The target is UPF0250 protein CMK43_07950 from Cellvibrionales.

Target sequence: MRETPPLLEFPCSYPIKILGEKNPDLREQIVSVIKKHSSTFDDQLTKIRQSRKGRWQSITIVLHATGEHQIKAIYDDLSHNPLVRMVL

Starting nanobody, numbered sequentially rather than by an antibody scheme: EVQLAESGGGLVEPGGSLRLSCAASGRTFSYFILGWGRQAPGKQRELVATINIFRPPNYVDSVKGRFTISRDNAKNTVYLQMNSLKPEDTAVYYCNAQRWDSSLDLRSSWGQGTQVTVSS

Backbone model:
Amino acid sequence: MRETPPLLEFPCSYPIKILGEKNPDLREQIVSVIKKHSSTFDDQLTKIRQSRKGRWQSITIVLHATGEHQIKAIYDDLSHNPLVRMVL
Amino acid sequence: EVQLAESGGGLVEPGGSLRLSCAASGRTFSYFILGWGRQAPGKQRELVATINIFRPPNYVDSVKGRFTISRDNAKNTVYLQMNSLKPEDTAVYYCNAQRWDSSLDLRSSWGQGTQVTVSS
């Protein structure tokens, strides 16, 4: 059936994966950004993985997303962090 | 399950252009990370471009400025406009969709591939 894909319906759980340099400050900086845009963030769901060679880390957070502007603002803030290489 | 169908590959001279299309069907969502990968003979498959509705597209350095990924949500279709093609762009090109599983790992779905050959 040819239909447009469904848009996100808010509120929803929305995972965001951040690829960045291995640096002890990165998680705290990411959490700070998320908390700036979300009063309900649950950091207990945060997942951290390191690359095979240890230069990179991947941090996945789960946002309780309330709207598109919130998600876009979070992506924008994360993109400006010098420790962040990519946000997925 | 998402299904991905590529088209638009072919033979082109160096400096030429091609536009690849990928129709997505089945259970899809606007927040999927869509993209294109390629696999040249004897090499591993590599992602070359990705797009998400909340951020600008990403490209690998070897295609920046030459390739443009875009998305038509109304048609549930993703495109790769390839300009200034070089022989080293010769590969099978695959459409890619990444989605989150219950373990919070990204899982990829790949299409069947479309051959792009750049030859003088």

Every structure and every effect on binding described here is a computed prediction, not a measurement.

The first trial, N58Q in the binder's CDR2, is predicted to be helpful. The original asparagine only grazes target M86, whereas glutamine packs against it and forms a hydrogen bond to the backbone of target V87. The extra methylene probably brings the amide within reach of that main chain. This design becomes the current lead.

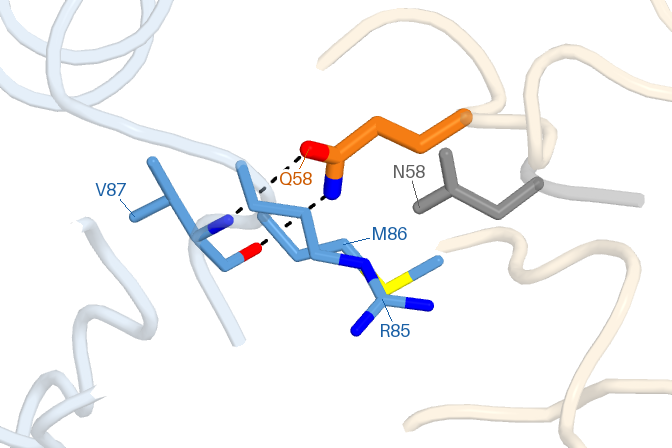
N58Q beside target R85, M86 and V87, with the old side chain in gray, the new one in orange and target residues in blue. Throughout, dashed lines are the polar contacts of just the one model drawn; the text counts only contacts that most of the models share.

Combining N52W in CDR2 with W100Y in CDR3 scores below the current lead. Binder position 52 trades a hydrogen bond with target Y75 for packing against Y14 and L88. At position 100, tyrosine hydrogen-bonds to the target backbone at K17 and L88, but gives up tryptophan's bond to the P15 backbone and its packing against I16 and T60. The binder also shifts, so that its R55 and P56 find new contacts while its F54 leaves target Y14, K72 and Y75. Lost aromatic packing may outweigh the gains, though neither substitution can be blamed alone.

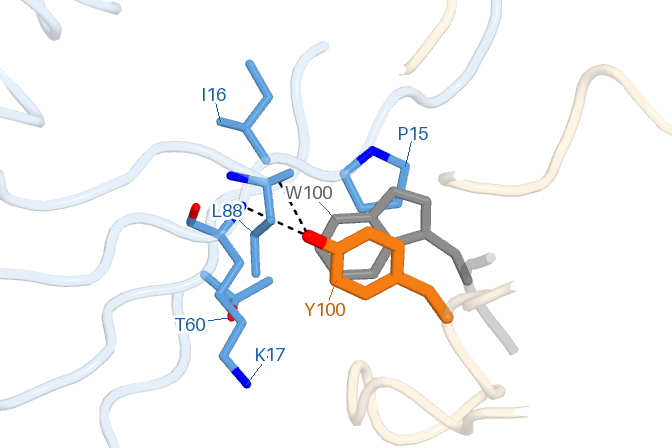
W100Y with target P15, I16, K17, T60 and L88.

F54Y with S103G scores level with the current lead, and neither is kept. Tyrosine at binder position 54 meets the same target residues as phenylalanine (L8, Y14, E68, I71, K72 and Y75), so its hydroxyl appears to add little. Glycine at 103 loses a backbone hydrogen bond to target K47. Elsewhere, packing is gained at target M86 and V87, and binder Y31 leaves target L8.

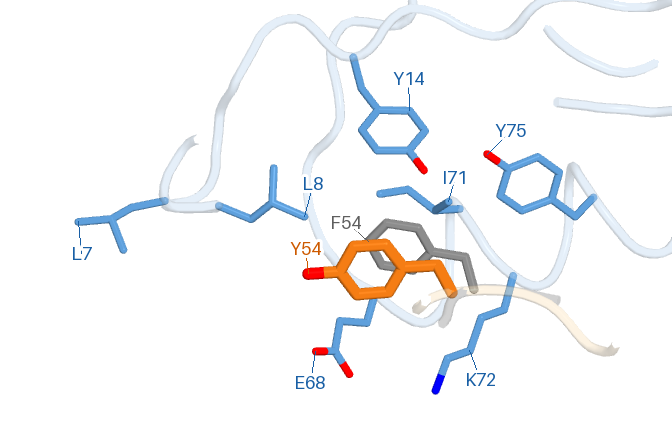
F54Y among target L7, L8, Y14, E68, I71, K72 and Y75.

S103R is predicted to be harmless but brings no gain, so serine stays. Arginine preserves the backbone hydrogen bond to target K47. A main-chain interaction can survive a large change of side chain, which may explain the tolerance.

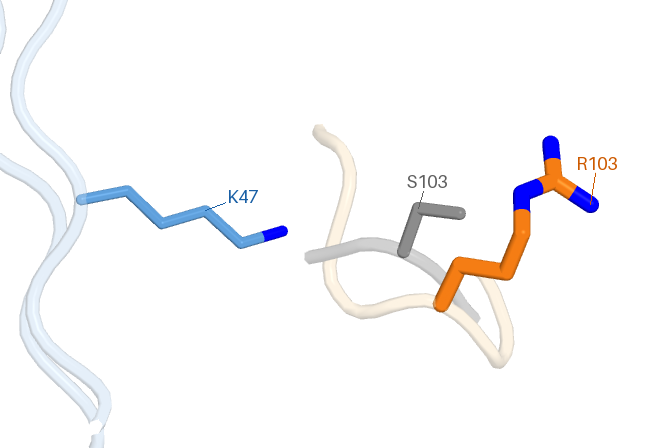
S103R next to target K47.

Q98R, in CDR3, scores far below the current lead and is dropped. The glutamine lies in marginal contact with target L88, and with arginine the binder can no longer be placed reliably on the target. A long, charged side chain may be hard to accommodate beside that leucine, but there are no dependable new contacts to confirm this.

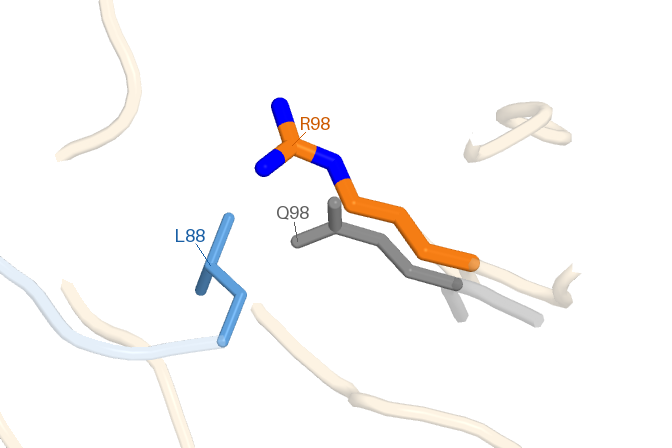
Q98R near target L88.

L104I leaves predicted binding about where it was and is not adopted. Both isomers rest against target V62, with isoleucine touching K47 in place of P15, while binder F32 replaces Y31 against target L8. The site seems to accept either branching pattern.

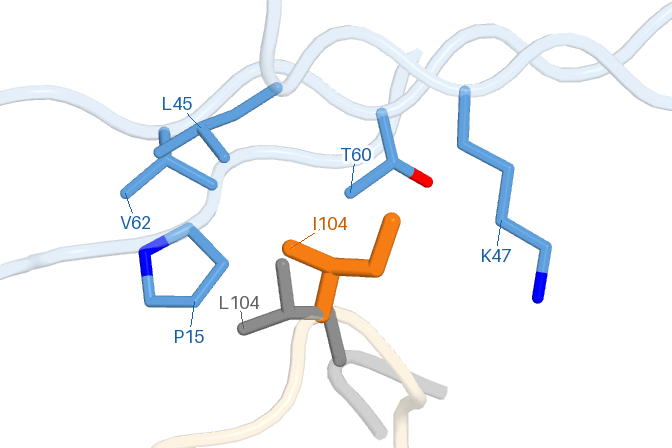
L104I with target P15, L45, K47, T60 and V62.

The pairing of N52Y and I53V is predicted to be harmful. In the current lead, binder N52 hydrogen-bonds to target Y75 and binder I53 brushes target K72. The variant yields no trustworthy arrangement to compare. Both trials with an aromatic residue at 52 have fared poorly, which suggests limited room there, although each carries a second substitution.

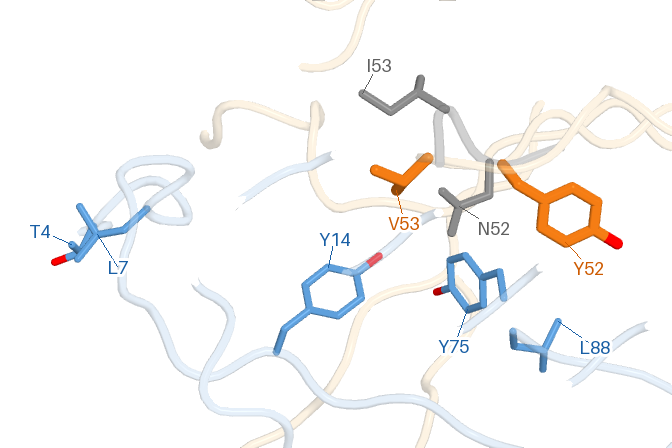
I53V and N52Y with target T4, L7, Y14, Y75 and L88.

I33A in CDR1, together with W100Y, scores below the current lead, and the binder's placement becomes uncertain. Alanine removes most of a side chain that lay against target L88, and tyrosine replaces an indole that spanned target P15, I16, K17 and T60. W100Y is common to two unfavorable trials, hinting that the larger ring matters, but the loss of isoleucine could also account for this result.

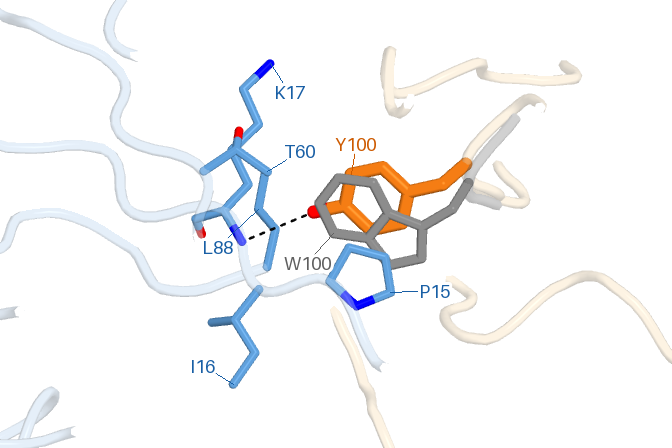
W100Y shown against target P15, I16, K17, T60 and L88.

F54L with R55L scores above the current lead, and both are carried forward. Leucine at 54 retains target L8, Y14, E68 and I71, leaving K72 and Y75 to the leucine at 55, which lacks arginine's hydrogen bond to the target V87 backbone. The binder repositions: its framework E46 forms a salt bridge with target R85, its T50 and Q58 gain packing against M86 and V87, and its Y31 leaves L8. Sharing the largely nonpolar patch between adjacent leucines may allow a better overall fit, but their contributions cannot be separated.

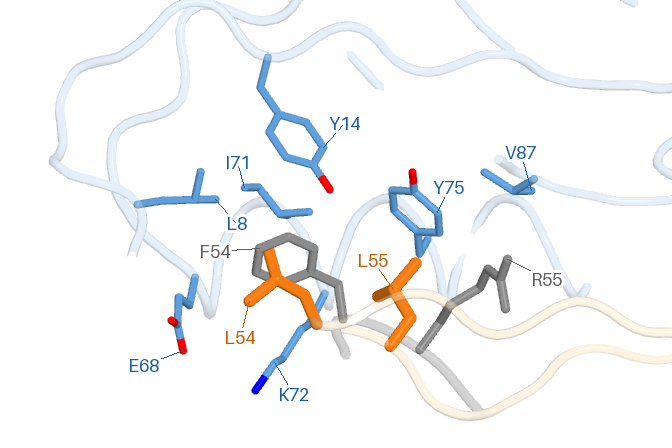
F54L and R55L with target L8, Y14, E68, I71, K72, Y75 and V87.

L106Q is predicted to be harmful, so leucine remains. It packs against target K17 and L88, whereas glutamine keeps only K17, adding a hydrogen bond to it. Binder W100 also loses contact with target I16. A bond to a lysine that water could solvate anyway is probably poor compensation for the lost hydrophobic packing.

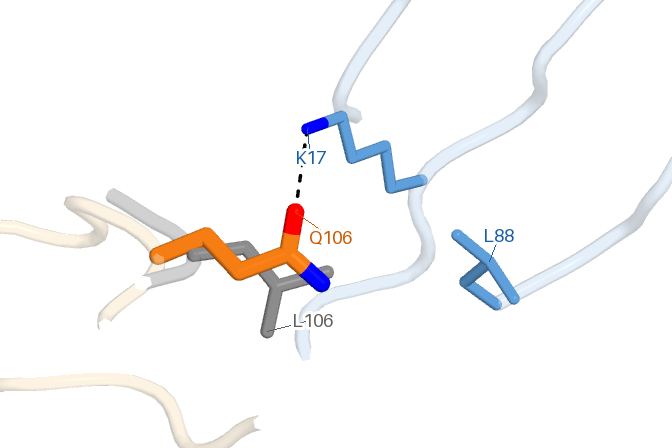
L106Q beside target K17 and L88.

With Q98M, the design scores above the current lead and replaces it. Methionine settles against target L88, which glutamine hardly reached, although binder L54 loses its contact with target L8. The contrast with arginine at the same position suggests that length alone is not enough, and that this site favors a flexible, nonpolar partner for the leucine.

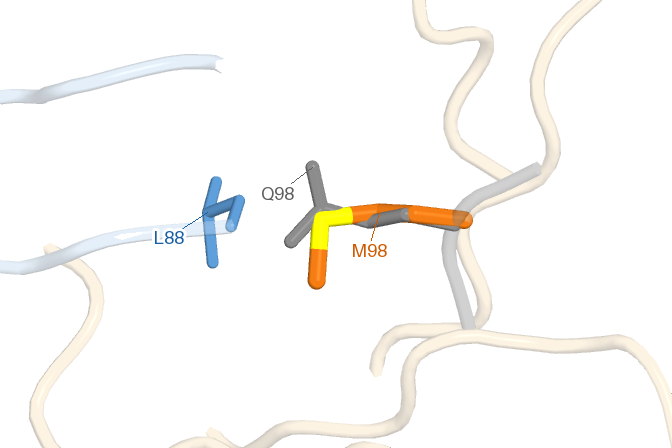
Q98M near target L88.

T28F and N52D together make little predicted difference and are left behind. Binder T28 lies against target E3, while phenylalanine finds no lasting partner. Position 52 exchanges a glancing contact with target L88 for an equally faint one with Y14. Neither position appears to contribute much in this arrangement.

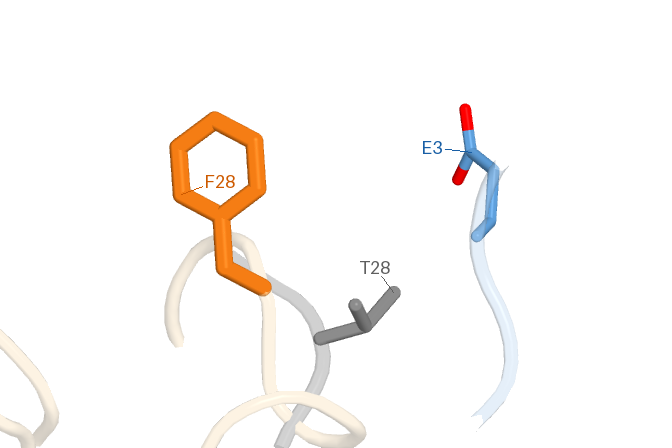
T28F with target E3.

Q58V scores below the current lead and is discarded. Valine packs against target Y75 and M86, and binder V60 also gains M86, but glutamine's packing and backbone hydrogen bond at target V87 disappear. Glutamine has now outscored both a shorter amide and a nonpolar residue, implying that this position benefits from reach and hydrogen bonding together.

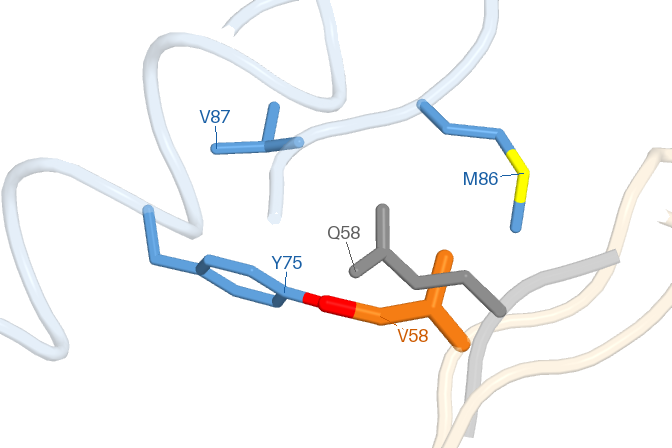
Q58V with target Y75, M86 and V87.

I53L is predicted to be harmless, with no advantage to carry forward. The side chain moves from target P6 to the neighboring P5, apparently an even exchange along the target's N-terminal loop.

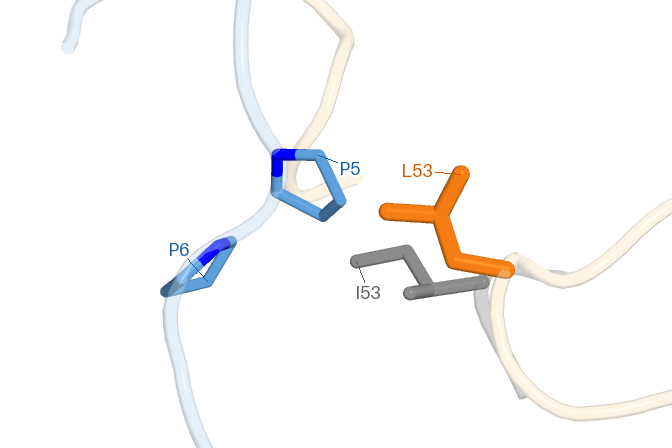
I53L beside target P5 and P6.

N52D combined with L54M scores about the same as the current lead, which stands. Aspartate again just skims target Y14. Methionine keeps leucine's contacts with target E68 and I71 and extends to L8 and Y14. The contacts do not explain why this wider coverage brings no gain.

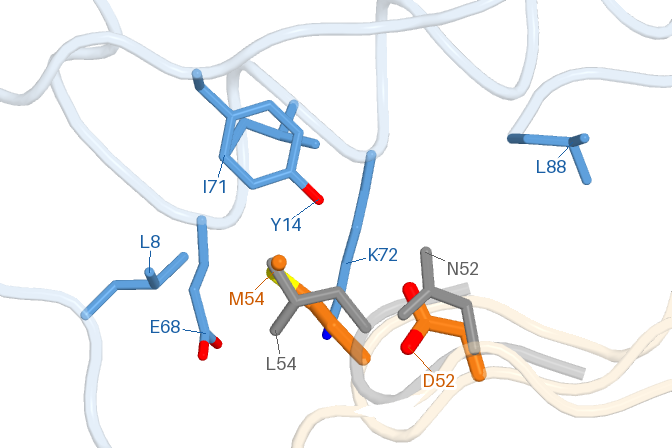
L54M and N52D with target L8, Y14, E68, I71, K72 and L88.

Y31F with I33S is predicted to be harmful, and both are rejected. Binder Y31 had rested against target P6 and binder I33 against target L88, and neither replacement holds a stable contact. A small polar serine is a plausible liability beside L88, in line with the trial containing I33A, but position 33 is not isolated in either case.

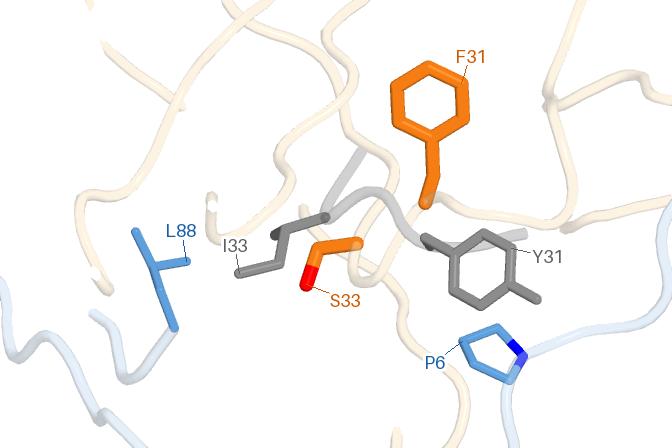
Y31F and I33S with target P6 and L88.

P56I and D105I together score above the current lead, and both are adopted. Proline had no persistent contact, whereas isoleucine at 56 lies along the target helix at I71, K72 and Y75, taking over Y75 from binder L55. Binder N52 gains a hydrogen bond to target Y14, and binder I53 and L54 both reach target L8. Isoleucine at 105 gives up aspartate's salt bridges to target K47 and R49 and makes no steady contact in return. The added CDR2 contacts are the likelier source of the benefit, though neither substitution is tested alone. Exposed salt bridges often contribute little because their charges are also well satisfied in water.

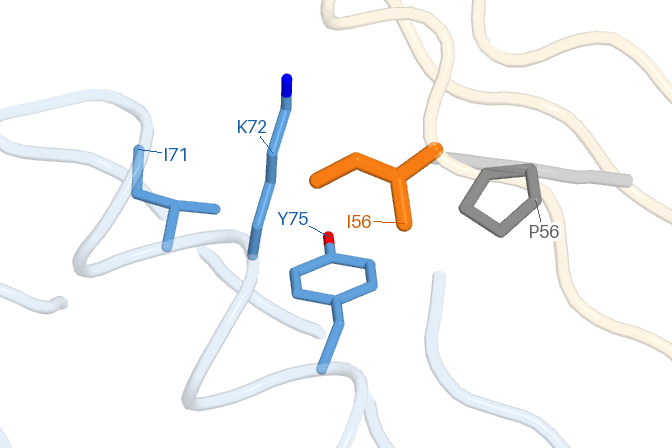
P56I with target I71, K72 and Y75.

S30N with S103N is predicted to be neutral, leaving the current lead unchanged. Binder positions 30 and 31 move from target P6 to L7, and position 103 goes from a slight touch on target R49 to a backbone hydrogen bond with K47. Glycine, arginine and asparagine at 103 have all appeared in designs that score level, so this side chain seems to matter little.

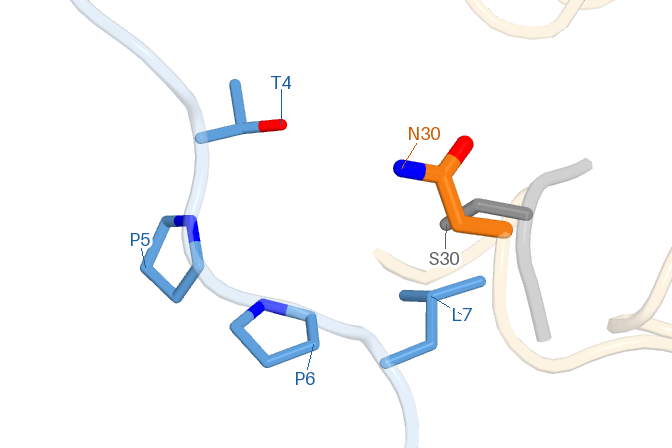
S30N with target T4, P5, P6 and L7.

The best design overall carries F54L, R55L, P56I, N58Q, Q98M and D105I. It scores far above the starting nanobody, and its interface is predicted with confidence.

Final sequence: EVQLAESGGGLVEPGGSLRLSCAASGRTFSYFILGWGRQAPGKQRELVATINILLIPQYVDSVKGRFTISRDNAKNTVYLQMNSLKPEDTAVYYCNAMRWDSSLILRSSWGQGTQVTVSS

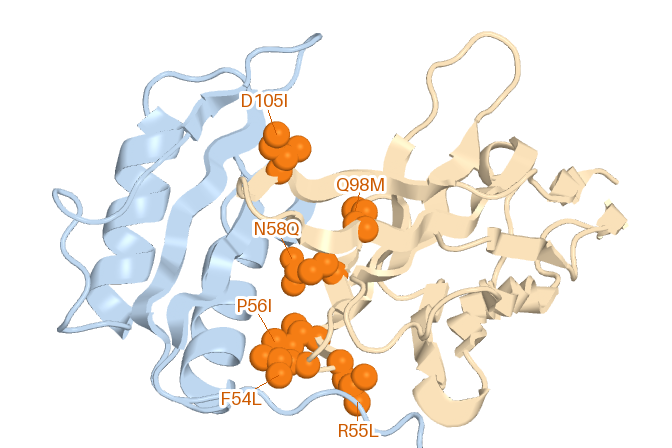
The whole final complex, with the target in pale blue, the binder in pale orange and the side chains that differ from the start as orange spheres.

The predictions favor a binder that surrounds target L88 with mostly nonpolar side chains, supplied here by I33, L47, T50, M98 and L106. Single substitutions support methionine at 98 and leucine at 106 over glutamine. They also favor aliphatic residues in CDR2, with binder L54 and I56 covering the target helix at E68, I71, K72 and Y75 and the nearby L8 and Y14. Binder W100 provides a broad ring over target P15, I16, K17 and T60, though the evidence for it comes only from paired substitutions.

The best-supported polar requirement is glutamine at binder position 58, long enough to hydrogen-bond to the target V87 backbone. Binder E46 pairs with target R85 and binder N52 with target Y14, but their individual value is untested. Binder position 103 is permissive, 53 and 104 accept either leucine or isoleucine, and the salt bridges from 105 appear dispensable when I56 is present. The predictions argue most strongly against arginine at 98, and also against glutamine at 106 and valine at 58. With less certainty, they disfavor small residues at 33, aromatic residues at 52 and tyrosine in place of W100.